# Nanobody edits against a YdhG-like domain-containing protein

The surface covered by this nanobody lay on a bacterial YdhG-like domain-containing protein, across several β-strands and their neighbouring loops. It offered exposed backbone groups, aromatic and aliphatic side chains, and a scattering of arginines.

Target sequence: MGTTSTDVEHYLDDLQHPLKDGVLRLRAAILACDPDLTEHVKWNAPSFCRDGQDRVTFRLHPRDELQLVFHRGAGVRADTAEFTFHDPTGLLTWLAPDRAVIDFPDLRAVDVRQAQVVALVRRWVST

Starting nanobody: EVQLVESGGGVVQPGGSLRLSCAASGFTFSSYYMYWYRQAAGIERELIASIFTDGRTSYVDSVKGRFTISRDNSENTMYLQMNSLRAEDTGLYYCAALKDPDKIPGWGDLDYWGQGTLVTVSS

Structure prediction before any mutation:
């Protein structure tokens, strides 16, 4: 299980969001999938890090949406054009070769997709 | 002086097809990632398809298998072929461009946007 953060717990205690139960469930499942994950608050949302880099980040604002952003940090990377990642689930919508999003329109989508999402996160954070 | 100009929208019956075009000028088209977004009434814009500088594409689930994004760098034009259209495909369709992918965590801040072309699917 990944390392929890007091800053993220405080953020979530204060969070006003119609899909908050989905955020809490996804956070727990993601932390459970890899013991080397850490978390902090960045971009006004919980963000999961591996080896000191942000890799999977919630998007919860400014709209009441629930999304997970798969990425390799904020900086420009020289190898973006050469990066590939196989998504057998089809859940990722790509904005760049190394940046994608999964949208959860309601709590049912969280429940239905959770196992596939966790499998994607495990593979993603190891890249 | 950047311009993105969408065309090809119109009224079509369910099951029909449309081909949208996005003509680009004022920037180096081949260096930009290109996107189609859709905005239905009362809903914020949603990304529906992406095409990258190396030709890789991505689609949201609701359009996979029905829509095809493509680009012609020699004509500075992006396309969206829309087949098997449904009532829920009705909306304004926007093209958008992004050069620097490090802006993706700031979602919604693409470099350039077109004005939109209206697609209405009704019987």
């Amino acid at each position: 299980m990944g390392t929890t953060s007091t800053d993220v717990e405080h953020y979530l205690d204060d969070l006003q969001h119609p899909l908050k139960d989905g955020v809490l469930r996804l956070r727990a499942a993601i932390l459970a999938c890899d013991p080397d994950l850490t978390e902090h608050v960045k971009w006004n949302a919980p963000s999961f890090c591996r080896d000191g880099q942000d890799r999977v980040t919630f998007r919860l604002h400014p709209r009441d949406e629930l999304q997970l952003v798969f990425h390799r940090g904020a900086g420009v990377r020289a190898d973006t054009a050469e990066f590939t990642f196989h998504d057998p689930t089809g859940l990722l919508t790509w904005l760049a070769p190394d940046r994608a999003v999964i949208d959860f329109p309601d709590l049912r989508a969280v429940d239905v997709r959770q196992a596939q999402v966790v499998a994607l996160v495990r593979r993603w954070v190891s890249t | 002086e950047v311009q993105l100009v969408e065309s090809g929208g119109g009224v079509v019956q369910p099951g029909g097809s449309l081909r949208l075009s996005c003509a680009a000028s004022g920037f180096t088209f081949s260096s930009y990632y290109m996107y189609w977004y859709r905005q239905a009434a009362g809903i914020e814009r949603e990304l529906i398809a992406s095409i990258f500088t190396d030709g890789r594409t991505s689609y949201v689930d609701s359009v996979k298998g029905r829509f095809t994004i493509s680009r012609d760098n020699s004509e500075n034009t992006m396309y969206l072929q829309m087949n098997s259209l449904r009532a829920e495909d009705t909306g304004l369709y926007y093209c958008a461009a992004l050069k620097d992918p490090d802006k993706i965590p700031g979602w919604g801040d693409l470099d350039y946007w077109g004005q939109g072309t209206l697609v209405t699917v009704s019987s």

Every structure and effect described here came from computational prediction, and none was measured. Residues are numbered sequentially along each chain, without an antibody numbering scheme.

At the start, the nanobody's CDR1 and CDR2 loops lay along the target stretch from Trp94 to Pro97, while CDR3 reached target Trp43, Arg59, Val69 and Arg99. Each trial made an edit to the incumbent, the best design so far, and was judged against it.

## Trial 1: Ser58→Met

Ser58→Met in CDR2 scored below the incumbent and was dropped. The serine had rested against target Trp94 and hydrogen-bonded to its backbone. Methionine is longer and has no hydroxyl, so it may have fitted this strand poorly, though the variant could not be placed reliably enough to tell.

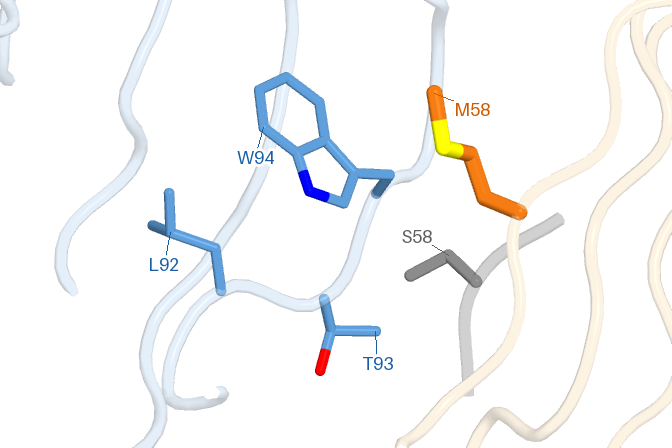
Ser58→Met beside target Leu92, Thr93 and Trp94, with the old side chain gray, the new one orange and target residues blue. The close-ups each come from a single predicted structure, whose polar contacts are dashed; the text follows the consensus of the predictions, so the two can differ.

## Trial 2: Phe52→Val

Phe52→Val, also in CDR2, was predicted to diminish binding greatly, so phenylalanine stayed. Its ring had lain across target Trp94, Leu95, Ala96 and Pro97. The variant gave no dependable pose, but valine, although hydrophobic, was probably too short to cover that stretch.

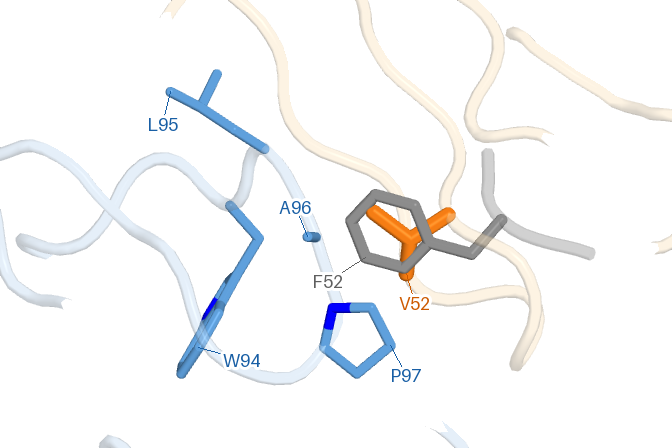
Phe52→Val with target Trp94, Leu95, Ala96 and Pro97.

## Trial 3: Phe52→His

The Phe52→His variant scored far below the incumbent and was discarded. Histidine kept a flat ring where phenylalanine had covered target Trp94 through Pro97, but a smaller and more polar one. Burying its nitrogens without partners may have been costly; its actual placement remained uncertain.

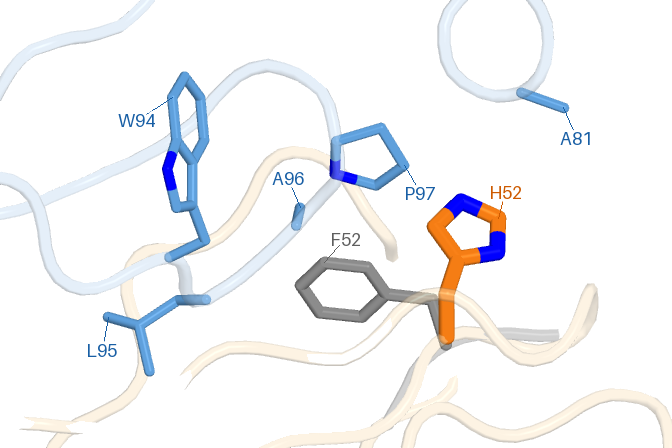
Phe52→His laid onto the incumbent's pose, with target Ala81 and Trp94 through Pro97.

## Trial 4: Asp54→Trp

Asp54→Trp in CDR2 was expected to hurt badly and was not kept. The aspartate had only grazed target Ala81, so lost contacts hardly explained the result, and no trustworthy complex emerged. The bulky indole might have crowded the target or disturbed the loop carrying binder Phe52 and Arg56.

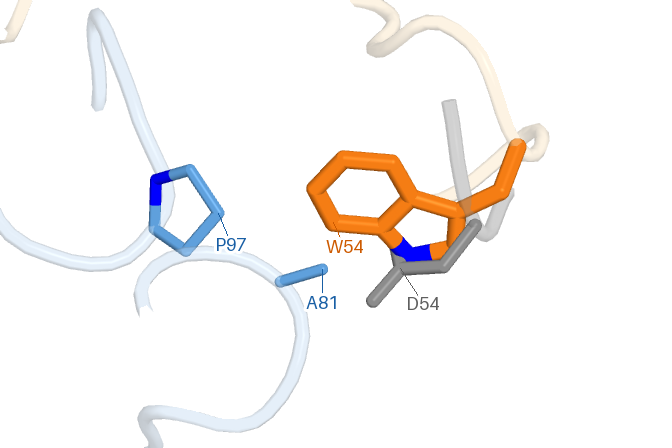
Asp54→Trp near target Ala81 and Pro97.

## Trial 5: Pro105→Phe

In CDR3, Pro105→Phe scored about level with the incumbent, which stayed in place. Proline had packed against target Trp43, with its backbone hydrogen-bonded to target Arg59. Phenylalanine merely brushed target Arg99. Binder Ile104 and Trp107 also lost some packing, and binder Lys64 lost its hydrogen bond to target Gly90. The ring was apparently tolerated without finding a seat.

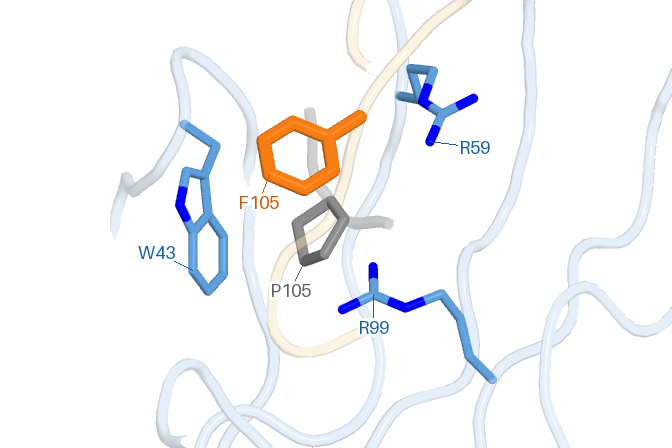
Pro105→Phe with target Trp43, Arg59 and Arg99.

## Trial 6: Asp102→Phe

Predicted binding hardly moved with Asp102→Phe in CDR3, and the edit was left behind. Aspartate had touched target Val76, whereas the ring also reached Gly75, Thr80 and Ala96. Losses elsewhere may have offset this wider footprint, among them binder Tyr33's packing on target Pro97 and the salt bridge from binder Glu44 to target Arg63.

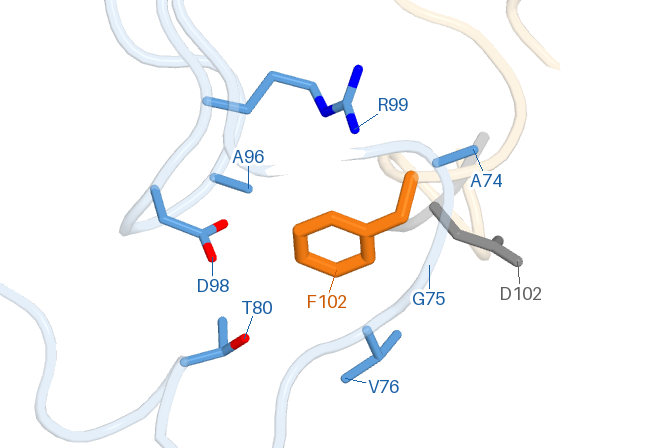
Asp102→Phe among target Gly75, Val76, Thr80 and Ala96.

## Trial 7: Arg56→Ser

Arg56→Ser in CDR2 was predicted to diminish binding sharply and was rejected. Arginine had hydrogen-bonded to the backbone of target Ala81 and Phe83 while leaning on Pro97. Its long chain and guanidinium group suit distant backbone carbonyls, which serine presumably could not reach. The variant had no well-defined binding position.

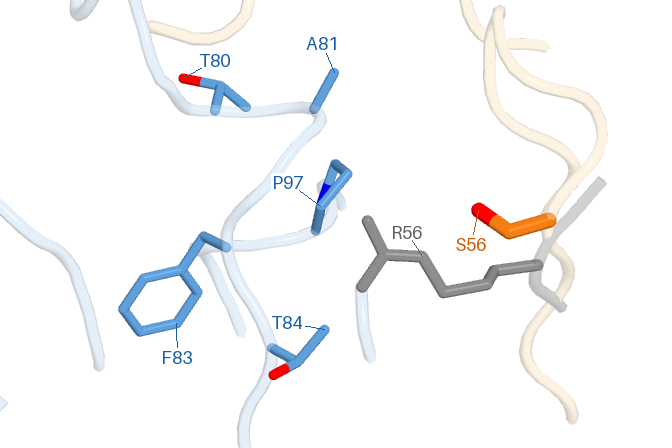
Arg56→Ser with target Thr80, Ala81, Phe83 and Pro97.

## Trial 8: Gly106→Gln

Gly106→Gln in CDR3 was expected neither to help nor to hurt, so glycine remained. It had skimmed target Arg59, and glutamine made similarly faint contact with Arg59 and Trp43. The backbone of binder Pro101 lost its hydrogen bond to target Arg99. There seemed to be room for a side chain here, but little for this one to grip.

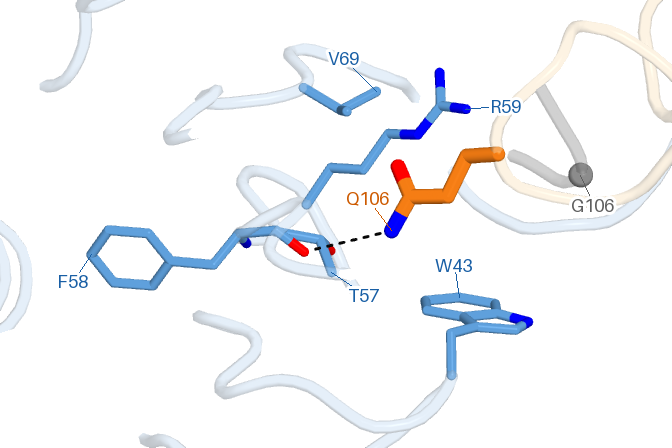
Gly106→Gln near target Trp43, Thr57, Arg59 and Val69.

## Trial 9: Pro101→Asp

The CDR3 edit Pro101→Asp scored much like the incumbent and was not adopted. The backbone hydrogen bond from proline to target Arg99 disappeared, and aspartate found no lasting partner. In the binder's framework, Glu44 left target Arg63 and Leu47 left target Leu95, while binder Trp107 gained packing on target Gln67. The lost contacts were apparently minor or replaceable.

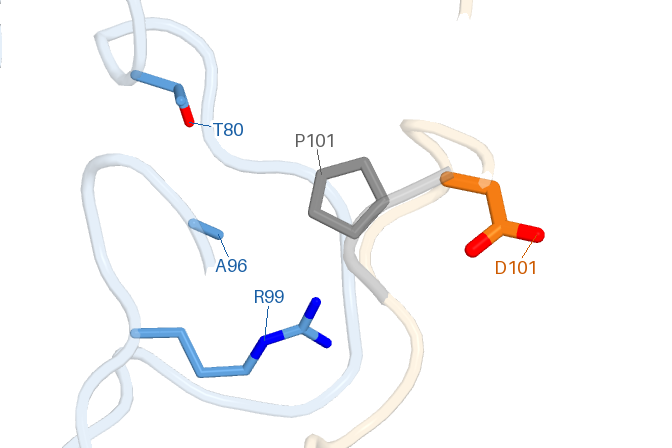
Pro101→Asp with target Thr80, Ala96 and Arg99.

## Trial 10: Phe52→Tyr

Phe52→Tyr was expected to hurt severely and was set aside. Tyrosine added only a hydroxyl to the ring that had covered target Trp94 through Pro97, yet the complex could no longer be modelled with confidence. Perhaps the ring's tip had neither space nor a hydrogen-bond partner for that group.

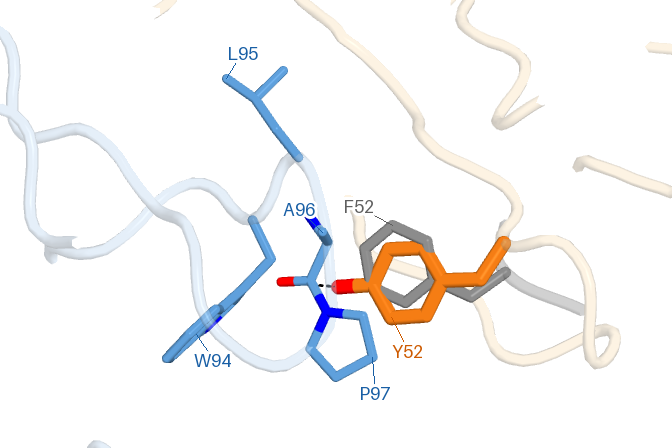
Phe52→Tyr beside target Trp94 through Pro97.

## Trial 11: Phe52→Arg

With Phe52→Arg, the design scored far below the incumbent, and phenylalanine again stayed. No reliable arrangement was found for the variant. A flexible, charged side chain was probably a poor substitute for a nonpolar ring against target Trp94, Leu95, Ala96 and Pro97.

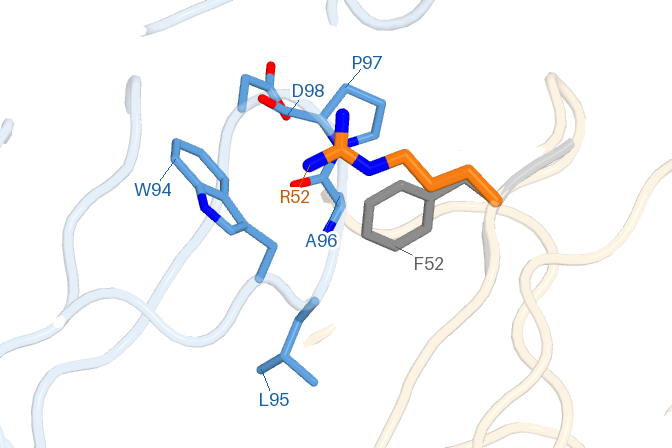
Phe52→Arg laid onto the incumbent's pose, with target Trp94 through Asp98.

## Trial 12: Pro105→Leu

Pro105→Leu was predicted to boost binding greatly, and this variant became the incumbent. Leucine kept proline's contact with target Trp43 and extended to Val69 and His71, although the position lost its backbone bond to Arg59. Its branched, nonpolar side chain seemed to fit a patch that the bulkier phenylalanine had missed.

The nanobody also shifted. Its Arg56 gained a hydrogen bond to the backbone of target Thr80, and its Asp102 packed on target Ala74 and bonded to the backbone of Gly75. Binder Glu44 parted from target Arg63, and binder Ser58 lost its hydrogen bond to target Trp94. The gain may therefore have reflected the whole rearrangement as well as the local packing.

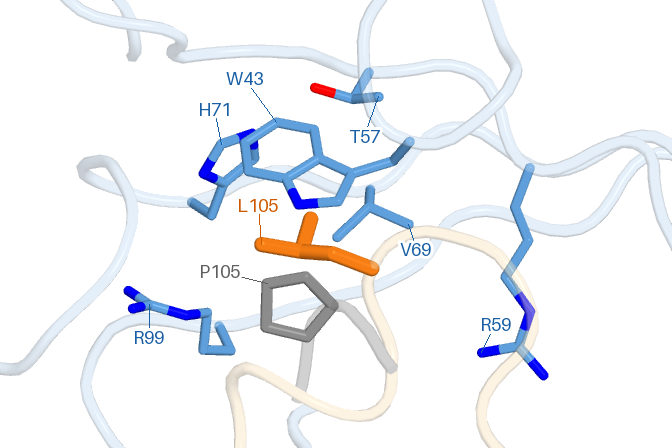
Pro105→Leu among target Trp43, Arg59, Val69 and His71.

## Trial 13: Leu105→Lys

Leu105→Lys scored far below the new incumbent, so leucine was retained. Packing on target Trp43, Val69 and His71 gave way to glancing contact with Trp43, Ala74 and Arg99. The pose moved again: binder Ser58 regained its bond to target Trp94, but binder Arg56 lost those to target Thr80 and Phe83. A positive charge was plausibly unwelcome on a largely nonpolar patch flanked by arginines.

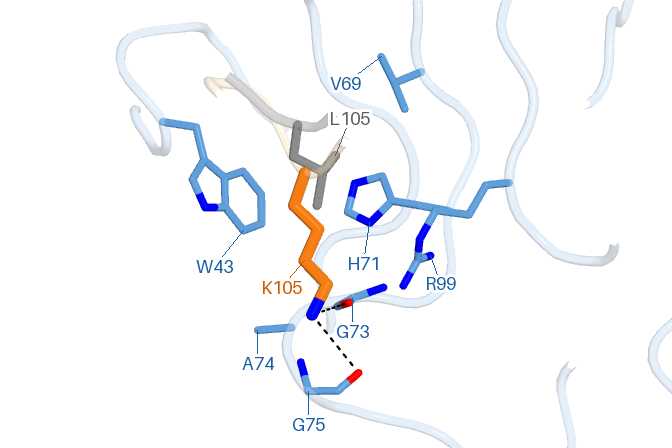
Leu105→Lys with target Trp43, Val69, His71, Ala74 and Arg99.

## Trial 14: Ser50→Arg

Ser50→Arg in CDR2 was expected to hurt a great deal and went no further. Serine had hydrogen-bonded to the backbone of target Trp94, which requires a close approach for so short a side chain. Arginine likely could not fit that gap, although the variant's pose was too uncertain to confirm a clash.

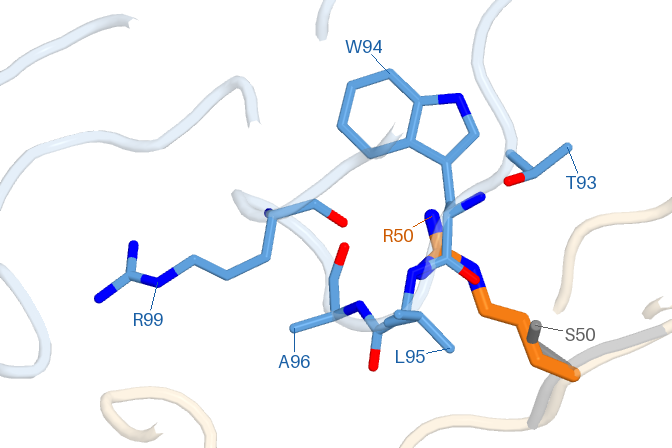
Ser50→Arg laid onto the incumbent's pose, with target Thr93 through Ala96 and Arg99.

## Trial 15: Ile104→Trp

Ile104→Trp in CDR3 was predicted to diminish binding and was dropped. Isoleucine had packed on target Val69, Leu95 and Arg99; tryptophan kept Val69 and Leu95 but exchanged Arg99 for Arg59 and Val101. Binder Asp109 gained a salt bridge to target Arg63. However, binder Arg56 lost its bonds to target Thr80 and Phe83, and like charges drew together, binder Glu44 near target Glu65 and binder Arg45 near target Arg63. Accommodating the larger ring may have strained the rest of the interface.

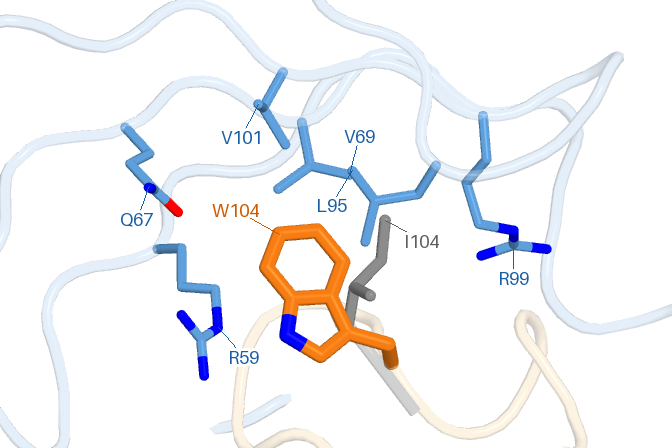
Ile104→Trp among target Arg59, Val69, Leu95, Arg99 and Val101.

## Trial 16: Tyr33→His

Tyr33→His in CDR1 scored above the incumbent and was carried forward alongside Leu105. Both tyrosine and histidine rested on target Ala96, so the contacts did not explain the gain. The smaller ring may simply have sat more comfortably there.

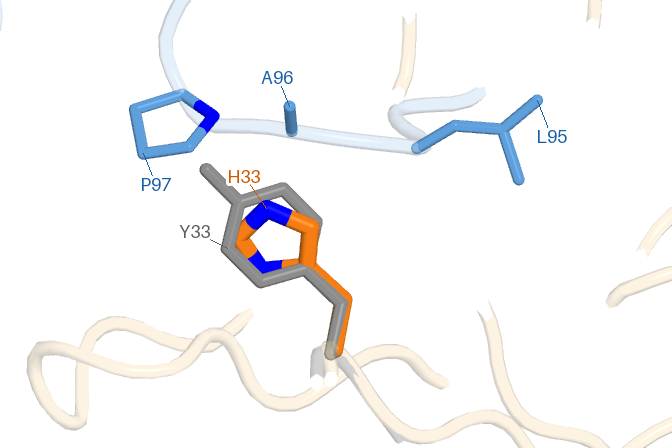
Tyr33→His beside target Leu95, Ala96 and Pro97.

## Trial 17: Ile104→Glu

Ile104→Glu was expected to hurt, and isoleucine stayed. In this incumbent it had packed against target Val69 and Leu95. Glutamate held on to Leu95 and formed salt bridges with target Arg59 and Arg99, but gave up Val69. Binder Gly106 also lost its backbone bond to target Arg59, and binder Trp107 came away from target Asn44 and His61. The new ion pairs apparently did not repay those losses and the cost of stripping water from a carboxylate.

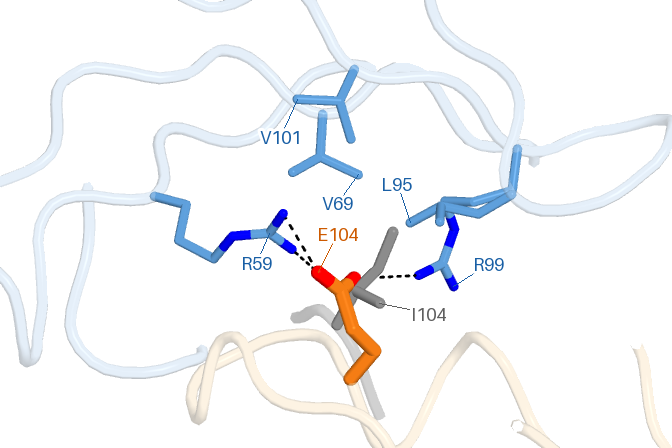
Ile104→Glu with target Arg59, Val69, Leu95 and Arg99.

## Trial 18: Phe52→Leu

Phe52→Leu was predicted to diminish binding steeply and was not kept. Leucine still met target Leu95, Ala96 and Pro97 but no longer reached Trp94. Binder Arg56 lost its bonds to target Thr80 and Phe83, and although the framework gained some packing, its Arg45 approached the like-charged target Arg63. As with valine, hydrophobicity seemed insufficient without the ring's reach and flat shape.

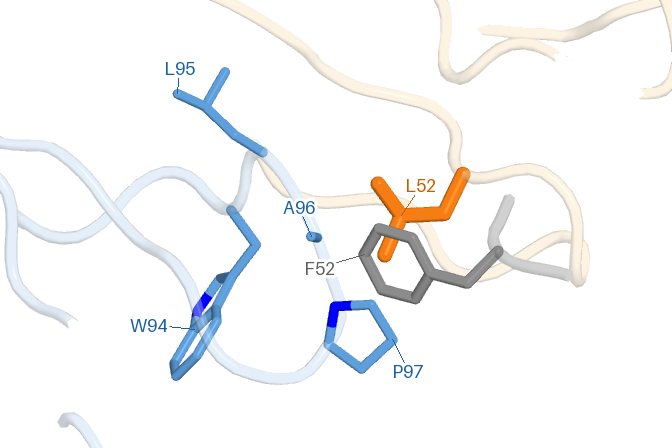
Phe52→Leu with target Trp94 through Pro97.

## The final design

The best design overall carried Pro105→Leu and Tyr33→His. It scored far above the start, and its interface was predicted with confidence.

Final nanobody: EVQLVESGGGVVQPGGSLRLSCAASGFTFSSYHMYWYRQAAGIERELIASIFTDGRTSYVDSVKGRFTISRDNSENTMYLQMNSLRAEDTGLYYCAALKDPDKILGWGDLDYWGQGTLVTVSS

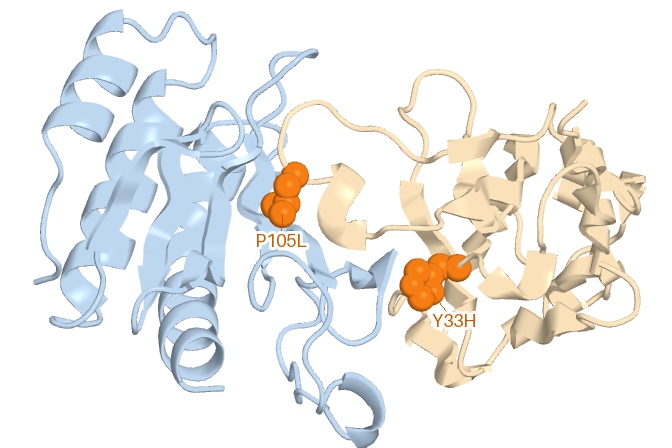
The whole final complex, with the target pale blue, the binder pale orange and the side chains from Tyr33→His and Pro105→Leu as orange spheres.

## What this target wants from a binder

Along target Trp94 to Pro97, the predictions favored keeping CDR2 intact. Binder position 52 needed phenylalanine, since valine, leucine, histidine, tyrosine and arginine all scored far below it. Small serines suited binder positions 50 and 58 beside the strand, and Arg56 supplied long-reaching hydrogen bonds to the target backbone. In CDR1, histidine was preferred to tyrosine at position 33.

In CDR3, the predictions favored medium-sized aliphatic side chains: leucine at 105 against target Trp43, Thr57, Val69 and His71, and isoleucine at 104 against target Val69 and Leu95. Around them, binder Asp102 and Asp109 paired with target Arg99 and Arg63, respectively. The edits at binder positions 101, 102 and 106 made little difference, though they were tried only before the pose shifted.

The predictions argued against extra bulk at binder positions 50, 54, 58 and 104, against shortening Arg56, and against charge at 104 or 105, even where salt bridges could form.